Researcher: A phenylalanine on a target helix, surrounded by side chains from both antibody chains, marks this site on Peptidase M22, glycoprotease YdiC, from the unclassified Microgenomates group.

The target sequence is: MRLYIDTSSNLSTTVSLGRKTLEIDTKESHSQVVIQSINKLLGHTPKNLSKLSEVRVNVGPGSFTGLRVGVAIANTLGFVLGIKVNGKKLLNSPPIEPKYQ

The starting antibody Fv is: VH: DVQLQESGPSLVKPSQTLSLTCSVTGDSITSYYWSWIRKFPGNRLEYMGFVNYSGYTIYNPSLKSRISITRDTSKNQYYLDLNSVTTEDTATYYCANSPNGYWGQGTLVTVSA VL: DIVLTQSPATLSVTPGNSVSLSCRASQSLIWILHWYQQKSHESPRLLIKYIDILMSGIPSRFSGSGSGTDFTLSINSVETEDFGMYFCQQLMGLRFTFGGGTKLEIK

Structure prediction before any mutation:
């Protein structure tokens, strides 16, 4: 399954797993919202992390703080699961970086 | 099975460079991320950094000005250089394959005048 | 960085009894919390990945649990081979941090 993360806006966060999408108003912490959304979409069990085959993350342009959160979470998942992030594996490429401004 | 073995000096003087080698057997070092981790007296563990297949490195920011991790794929080895050491760098140094959880046996390095 | 606080620092137990080791994170984790065991004169060994998934070859008396910021390693009926150090680890943002460890020792 493909996980999609968009934290480019200070006002909202989007997380998708396959065809399921959560769009949530962002108040103070994008990382909390993204983590909660991933847990919800995966049925609140770490066993379903192995079902992820790739991660897509919005790298910008957008909010500096928001982009850093989404990109950090995506790179973490790519590293620990050994899956592609935006078409690249961390095994043989640099981590994904946000495009500010 | 993958096996890792650290080698290098057990004693280094302050201000010198600490240089260690990790020798890997049982798989190619191009198959994983390869890390250096150290354990201080008092059992605190610190992650130092890793190198990936393409030779890209990510370092702990607290060490960034002093650390270099390199590899030699023809020898199936990767290396740690830590510059300008002080007595606070005294630790047991481990090489490891992240995130799969294989670790070398560790080598104690003492920094002392 | 995310700080992992382990408690207690030392836990004395008679073999056959059960124990729980605590790891608390300074902020919520995305399921990526691992547990390592390090016996005297050995390297660390990965016991549990992703909070509650036992690694192959680890006895079923070990288990992990927790969510958010609070995580637990449990050992049912501790055996003499279980004495040693236990560390939790996280790696959010590729910034690996370890807890301070819990020493499990014979009472």
């Amino acid at each position: 399954m493909r996980l999609y993360i968009d934290t480019s806006s200070n006002l909202s966060t989007t997380v998708s797993l396959g065809r399921k999408t959560l769009e949530i108003d962002t108040k103070e912490s994008h990382s909390q919202v993204v983590i909660q959304s991933i847990n919800k979409l995966l049925g609140h069990t770490p066993k379903n992390l192995s079902k992820l085959s790739e991660v897509r993350v919005n790298v910008g342009p957008g909010s500096f703080t928001g982009l850093r959160v989404g990109v950090a979470i995506a790179n973490t998942l790519g590293f620990v699961l050994g899956i592609k992030v935006n078409g690249k594996k961390l095994l043989n490429s640099p981590p994904i970086e946000p495009k500010y401004q | 099975d993958v096996q890792l073995q650290e080698s290098g000096p057990s004693l280094v003087k302050p201000s010198q460079t600490l240089s260690l080698t990790c020798s890997v057997t049982g798989d190619s070092i191009t198959s994983y991320y390869w890390s250096w981790i150290r354990k201080f007296p008092g059992n605190r563990l610190e992650y130092m950094g890793f190198v990936n297949y393409s030779g890209y490195t990510i370092y702990n920011p607290s060490l960034k000005s002093r650390i270099s991790i390199t590899r030699d794929t023809s020898k199936n080895q990767y290396y740690l250089d830590l510059n300008s050491v002080t007595t606070e760098d005294t630790a047991t140094y481990y090489c490891a394959n992240s995130p799969n959880g294989y670790w070398g046996q560790g080598t104690l390095v003492t920094v002392s005048a | 960085d995310i700080v992992l606080t382990q408690s207690p620092a030392t836990l004395s137990v008679t073999p056959g009894n059960s124990v729980s080791l605590s790891c608390r994170a300074s902020q919520s984790l995305i399921w990526i919390l691992h547990w390592y065991q390090q016996k005297s004169h050995e390297s660390p060994r990965l016991l549990i990945k992703y909070i509650d998934i036992l690694m192959s070859g680890i006895p079923s008396r070990f288990s992990g649990s927790g969510s958010g910021t609070d995580f637990t390693l449990s050992i049912n009926s501790v055996e003499t081979e279980d004495f040693g150090m236990y560390f939790c680890q996280q790696l959010m943002g590729l910034r690996f941090t370890f807890g301070g460890g819990t020493k499990l020792e014979i009472k």

Modeller: That residue is Phe79. Numbering is sequential along each chain; antibody residues carry VH or VL, and all others belong to the target. The structures and the effect of each substitution are inferred from predictions, not measured.

Researcher: Does changing VL leucine 94 to tryptophan, in CDR-L3, leave binding intact?

Modeller: No, it impairs predicted binding. Tryptophan keeps leucine's contacts with Asn75, Phe79 and Pro95 but loses Leu90, and VH Ile58 leaves Pro95. The broad ring probably fits this space less well.

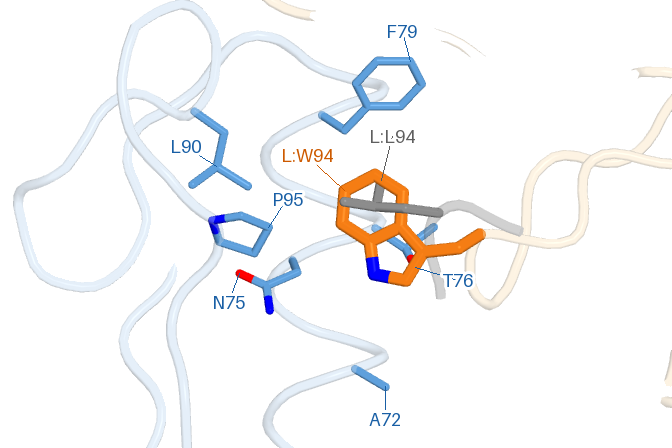
VL leucine 94 to tryptophan near Asn75, Phe79, Leu90 and Pro95, with the old side chain gray, the new orange and target residues blue. These views use one predicted model apiece and draw its polar contacts as dashes; the description keeps to bonds found in a majority of the models.

Researcher: Does VL serine 28 to threonine, in CDR-L1, match, exceed or fall short of the parent sequence, our best so far?

Modeller: It matches it in predicted binding. Either residue hydrogen-bonds to Gln32, so the extra methyl seems to add little. Without an improvement, the parent sequence stays.

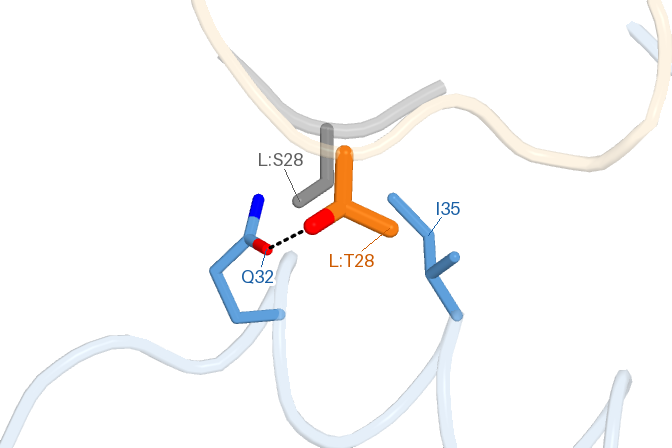
VL serine 28 to threonine, beside Gln32 and Ile35.

Researcher: Does VH serine 98 to valine, in CDR-H3, give the target a stronger partner?

Modeller: No, the prediction is an equivalent one. Serine rests against Phe79, whereas valine makes no lasting contact, suggesting that this touch is dispensable.

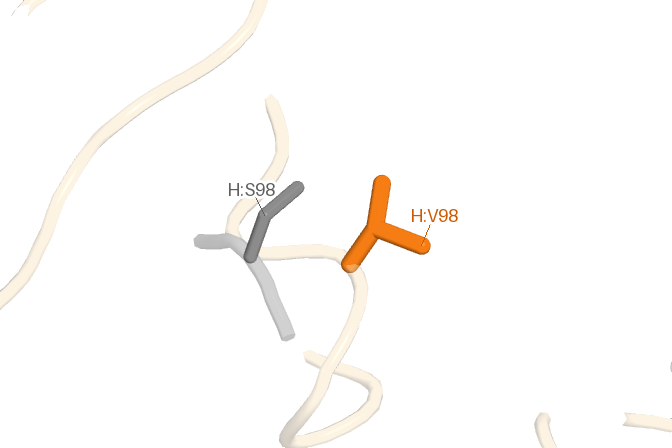
VH serine 98 to valine, with the old binder overlaid on the new pose and no target residue close enough to draw.

Researcher: Would VH tyrosine 33 to valine, in CDR-H1, improve our hit?

Modeller: No, it is a predicted setback. Tyrosine lies against Phe79, Leu90 and Leu91 and hydrogen-bonds to the Leu91 backbone; valine reaches only Phe79. The pose shifts, and VH Asn52 loses its bonds to the Leu90 and Ser93 backbones. Tyrosine's reach and hydroxyl likely help anchor this target loop.

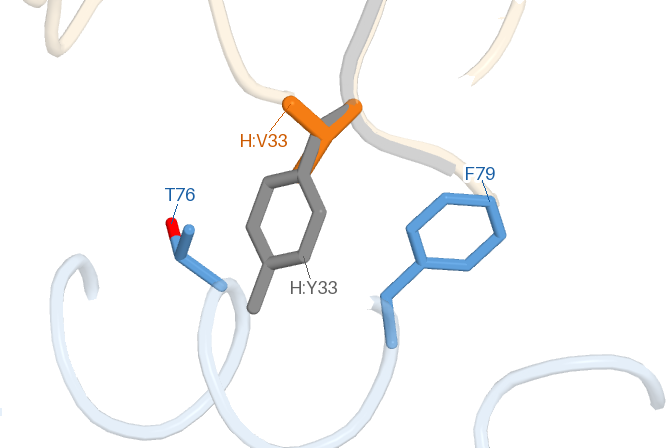
VH tyrosine 33 to valine near Thr76 and Phe79, with the old binder overlaid on the new pose.

Researcher: Is VL isoleucine 53 to methionine, in CDR-L2, tolerated without loss of affinity?

Modeller: Yes, predicted affinity is about unchanged. Isoleucine touches Lys47, while the flexible methionine finds no regular partner. VH Ile58 and VL Leu94 also leave Pro95, at little apparent cost.

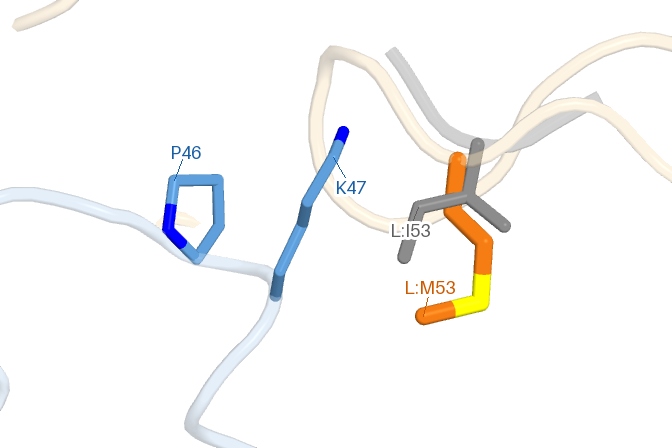
VL isoleucine 53 to methionine, beside Pro46 and Lys47.

Researcher: Does the VL isoleucine 53 to valine variant hold on more tightly?

Modeller: Seemingly not; its modelled grip stays similar. The shorter valine also gives up Lys47, so both variants suggest that this contact contributes little.

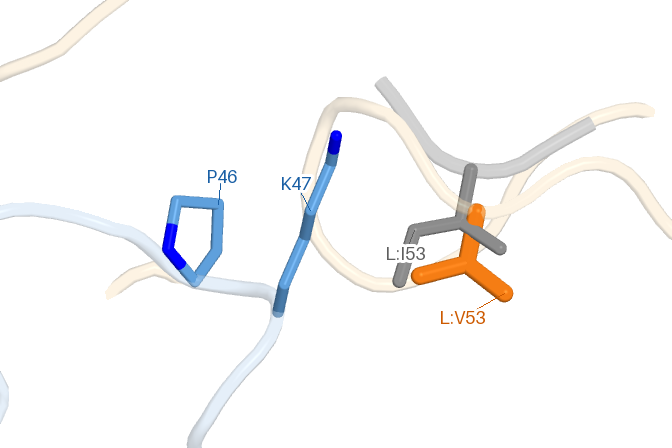
VL isoleucine 53 to valine, beside Pro46 and Lys47.

Researcher: Does VH serine 54 to glutamine, in CDR-H2, leave binding intact?

Modeller: Yes, predicted binding is essentially untouched. Glutamine sits against Asn92 as serine does. VH Asn52 adds a hydrogen bond to the Leu91 backbone and VH Tyr56 meets Ser93, without evident benefit.

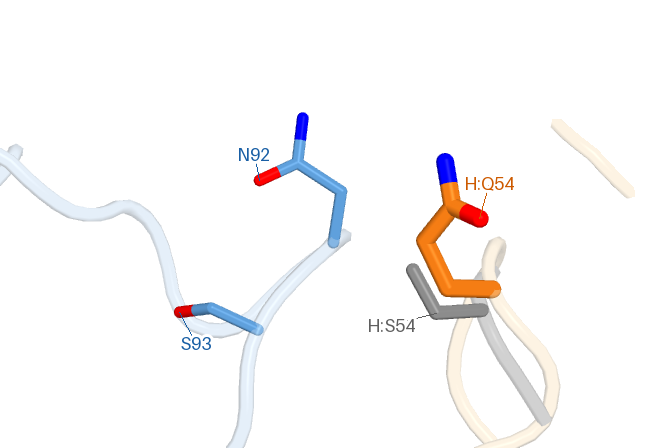
VH serine 54 to glutamine, near Asn92 and Ser93.

Researcher: How does VH serine 54 to tyrosine compare with the parent sequence?

Modeller: Its computed binding falls short. Tyrosine extends beyond Asn92 to Ser93 and Pro94, but packing is lost between VH Asn52 and Leu91, VH Ile58 and Pro95, and VL Ile53 and Lys47. A rigid ring may unsettle the fit where flexible glutamine can adapt.

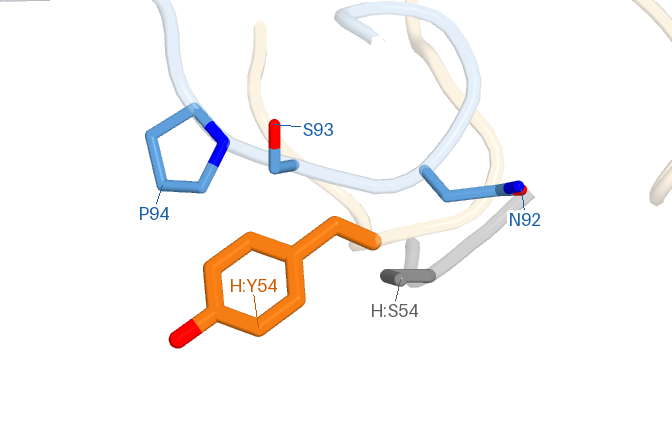
VH serine 54 to tyrosine, near Asn92, Ser93 and Pro94.

Researcher: Does VL isoleucine 32 to leucine, in CDR-L1, make a stronger partner?

Modeller: No, an equivalent one is expected. Isoleucine nestles against Thr76 and Val80, which leucine only grazes, and VL Trp31 loses its hydrogen bond to Asn39. New packing of VL Leu94 against Thr76 may compensate.

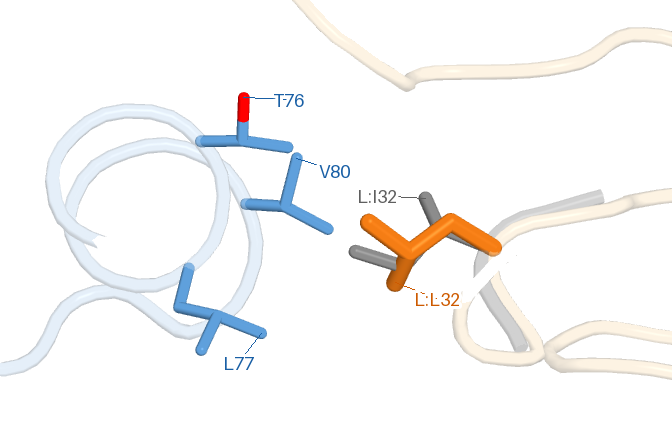
VL isoleucine 32 to leucine, beside Thr76, Leu77 and Val80.

Researcher: Would swapping the parent sequence for the VL leucine 94 to isoleucine variant be an improvement?

Modeller: No, it is a large predicted setback. Leucine's contacts with Asn75, Phe79, Leu90 and Pro95 disappear, and isoleucine merely brushes Thr76. It has the same size but branches nearer the backbone. Together with the tryptophan result, this suggests that shape matters here beyond hydrophobicity.

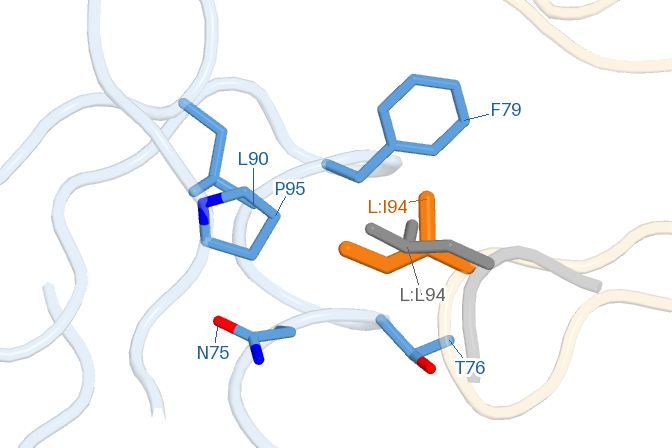
VL leucine 94 to isoleucine, among Asn75, Thr76, Phe79, Leu90 and Pro95.

Researcher: Is VH serine 54 to asparagine tolerated?

Modeller: Yes, with computed affinity about the same. Asparagine keeps the Asn92 contact and adds a hydrogen bond to its backbone. That bond may simply replace one with water.

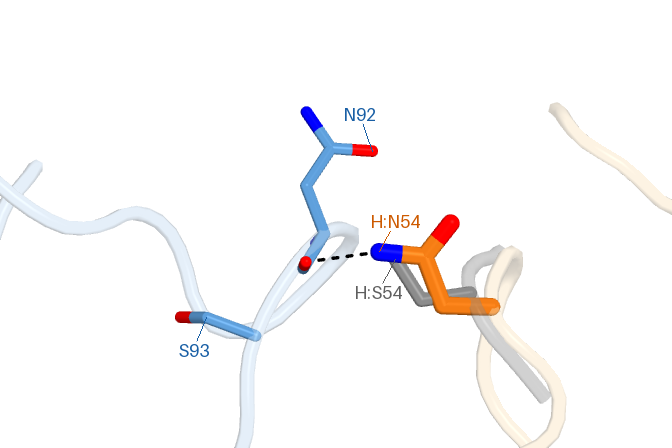
VH serine 54 to asparagine, near Asn92 and Ser93.

Researcher: Does VL tryptophan 31 to tyrosine, in CDR-L1, tighten the hold?

Modeller: Seemingly yes; the modelled grip is tighter, and this variant becomes the parent sequence. Tryptophan hydrogen-bonds to Asn39 and lies against it, His44, Thr45, Pro46 and Leu49. Tyrosine keeps that packing, adds Leu42 and bonds to the backbones of Asn39 and Thr45. Its smaller ring and hydroxyl probably suit this junction of helix and loop, where backbone groups are accessible.

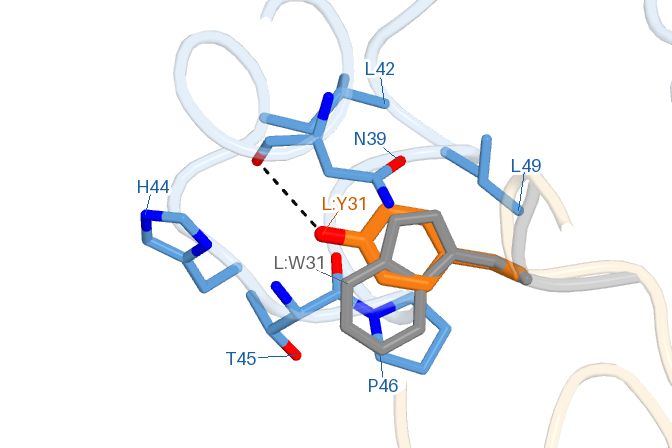
VL tryptophan 31 to tyrosine, among Asn39, Leu42, His44, Thr45, Pro46 and Leu49.

Researcher: On that parent sequence, does VH tyrosine 53 to glycine, in CDR-H2, leave binding intact?

Modeller: Yes, and predicted binding improves, so this substitution is carried forward too. Tyrosine's packing against Leu91 goes, but their backbone-to-backbone hydrogen bond survives. VH Tyr33 gains a bond to the Leu90 backbone, and VH Ser54 meets Asn92 and bonds to its backbone. Glycine's smallness and flexibility may let the loops settle together.

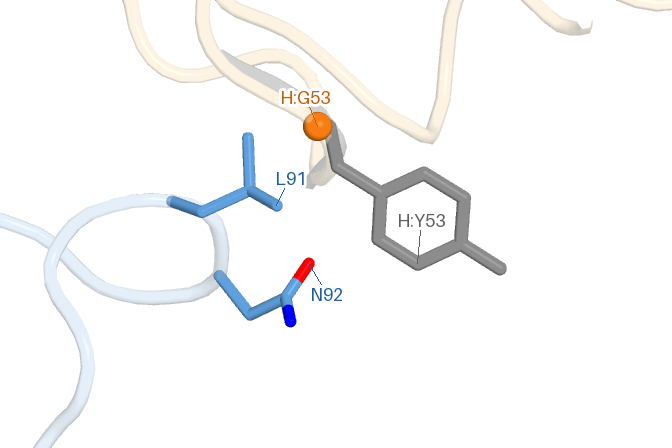
VH tyrosine 53 to glycine, beside Leu91 and Asn92.

Researcher: Does VL methionine 92 to leucine, in CDR-L3, retain, exceed or fall short of that binding?

Modeller: It retains it, as modelled. Leucine keeps methionine's contact with Thr76 and adds Ile73; either nonpolar side chain appears adequate against this helix.

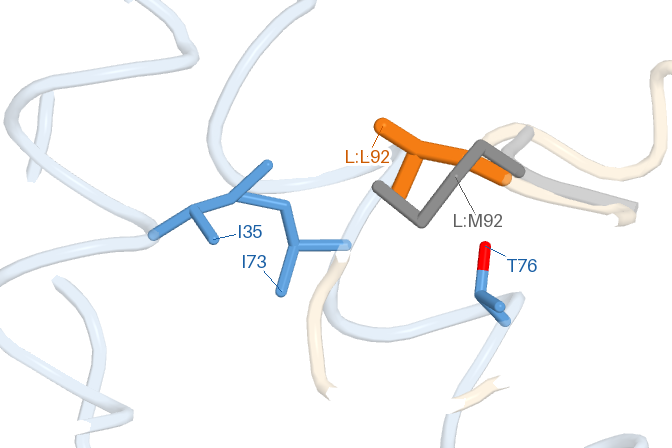
VL methionine 92 to leucine, near Ile35, Ile73 and Thr76.

Researcher: Does VL serine 28 to leucine give the target a stronger partner?

Modeller: No, a comparable one is predicted. Serine bonds to Gln32 and now also touches Ile35. Leucine bonds to Gln32 through its own backbone and leans on Gln32 and Gln36. Meanwhile, VH Tyr33 and VH Ser54 lose their newly gained hydrogen bonds, so gains and losses may cancel.

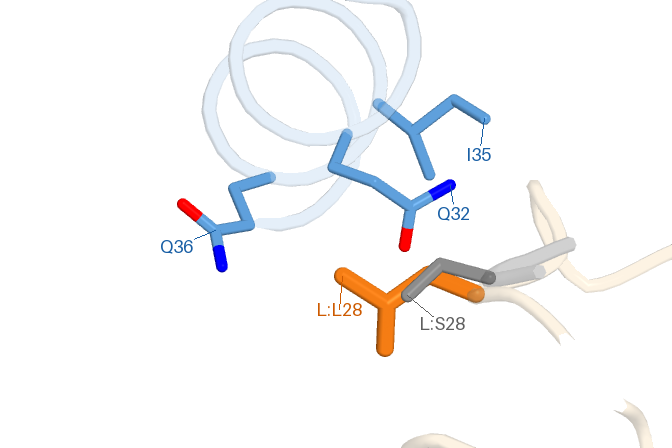
VL serine 28 to leucine, near Gln32, Ile35 and Gln36.

Researcher: Would VL glycine 93 to aspartate, in CDR-L3, improve our hit?

Modeller: No, the prediction is a setback. Glycine's backbone hydrogen-bonds to Thr76, which aspartate hardly reaches. Some VL contacts appear, but VH Tyr33, VH Asn52 and VH Ser54 lose bonds to the target loop's backbone. A charged side chain probably fits poorly so close to the helix.

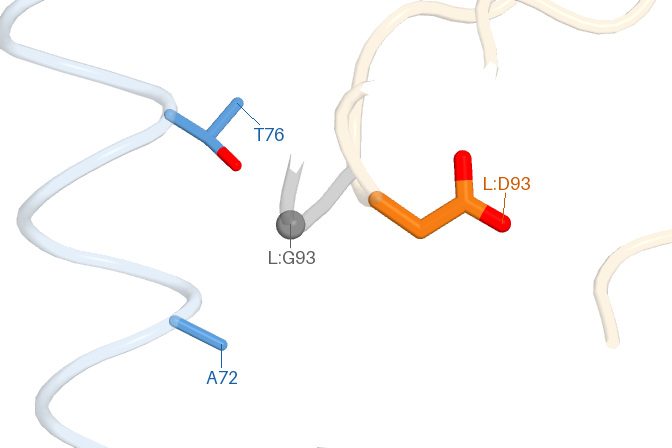
VL glycine 93 to aspartate, beside Ala72 and Thr76.

Researcher: Which design comes out best overall?

Modeller: The one combining VL tryptophan 31 to tyrosine with VH tyrosine 53 to glycine. Its predicted binding is far better than the starting design's, and its interface is modelled with confidence.

Its sequence is: VH: DVQLQESGPSLVKPSQTLSLTCSVTGDSITSYYWSWIRKFPGNRLEYMGFVNGSGYTIYNPSLKSRISITRDTSKNQYYLDLNSVTTEDTATYYCANSPNGYWGQGTLVTVSA VL: DIVLTQSPATLSVTPGNSVSLSCRASQSLIYILHWYQQKSHESPRLLIKYIDILMSGIPSRFSGSGSGTDFTLSINSVETEDFGMYFCQQLMGLRFTFGGGTKLEIK

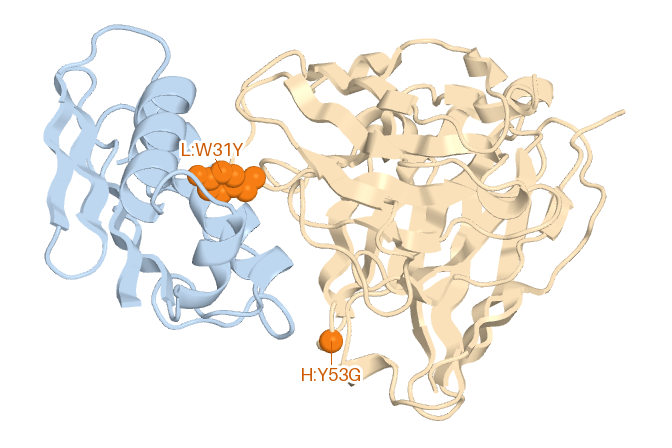
The whole final complex, with the target pale blue, the binder pale orange and side chains that differ from the start as orange spheres.

Researcher: What does this target want from a binder?

Modeller: The predictions favor aromatic and aliphatic side chains around Phe79 and Val80: VH Tyr33, VH Phe50, VL Tyr50, VL Leu91, VL Leu94 and VL Phe96. Of these, only VH Tyr33 and VL Leu94 are probed by substitution, and both outperform their replacements.

They also favor hydrogen bonds to the target's backbone on either side. VL Tyr31 supplies these at Asn39 and Thr45. Along Leu90 to Ser93, the preferred arrangement is VH Tyr33, VH Asn52 and VH Gly53, with a polar, nonaromatic side chain at VH position 54.

VL positions 28, 32, 53 and 92 and VH position 98 accept the substitutions tried without predicted gain. The changes to avoid are valine for VH Tyr33, tyrosine for VH Ser54, aspartate for VL Gly93, and tryptophan or especially isoleucine for VL Leu94.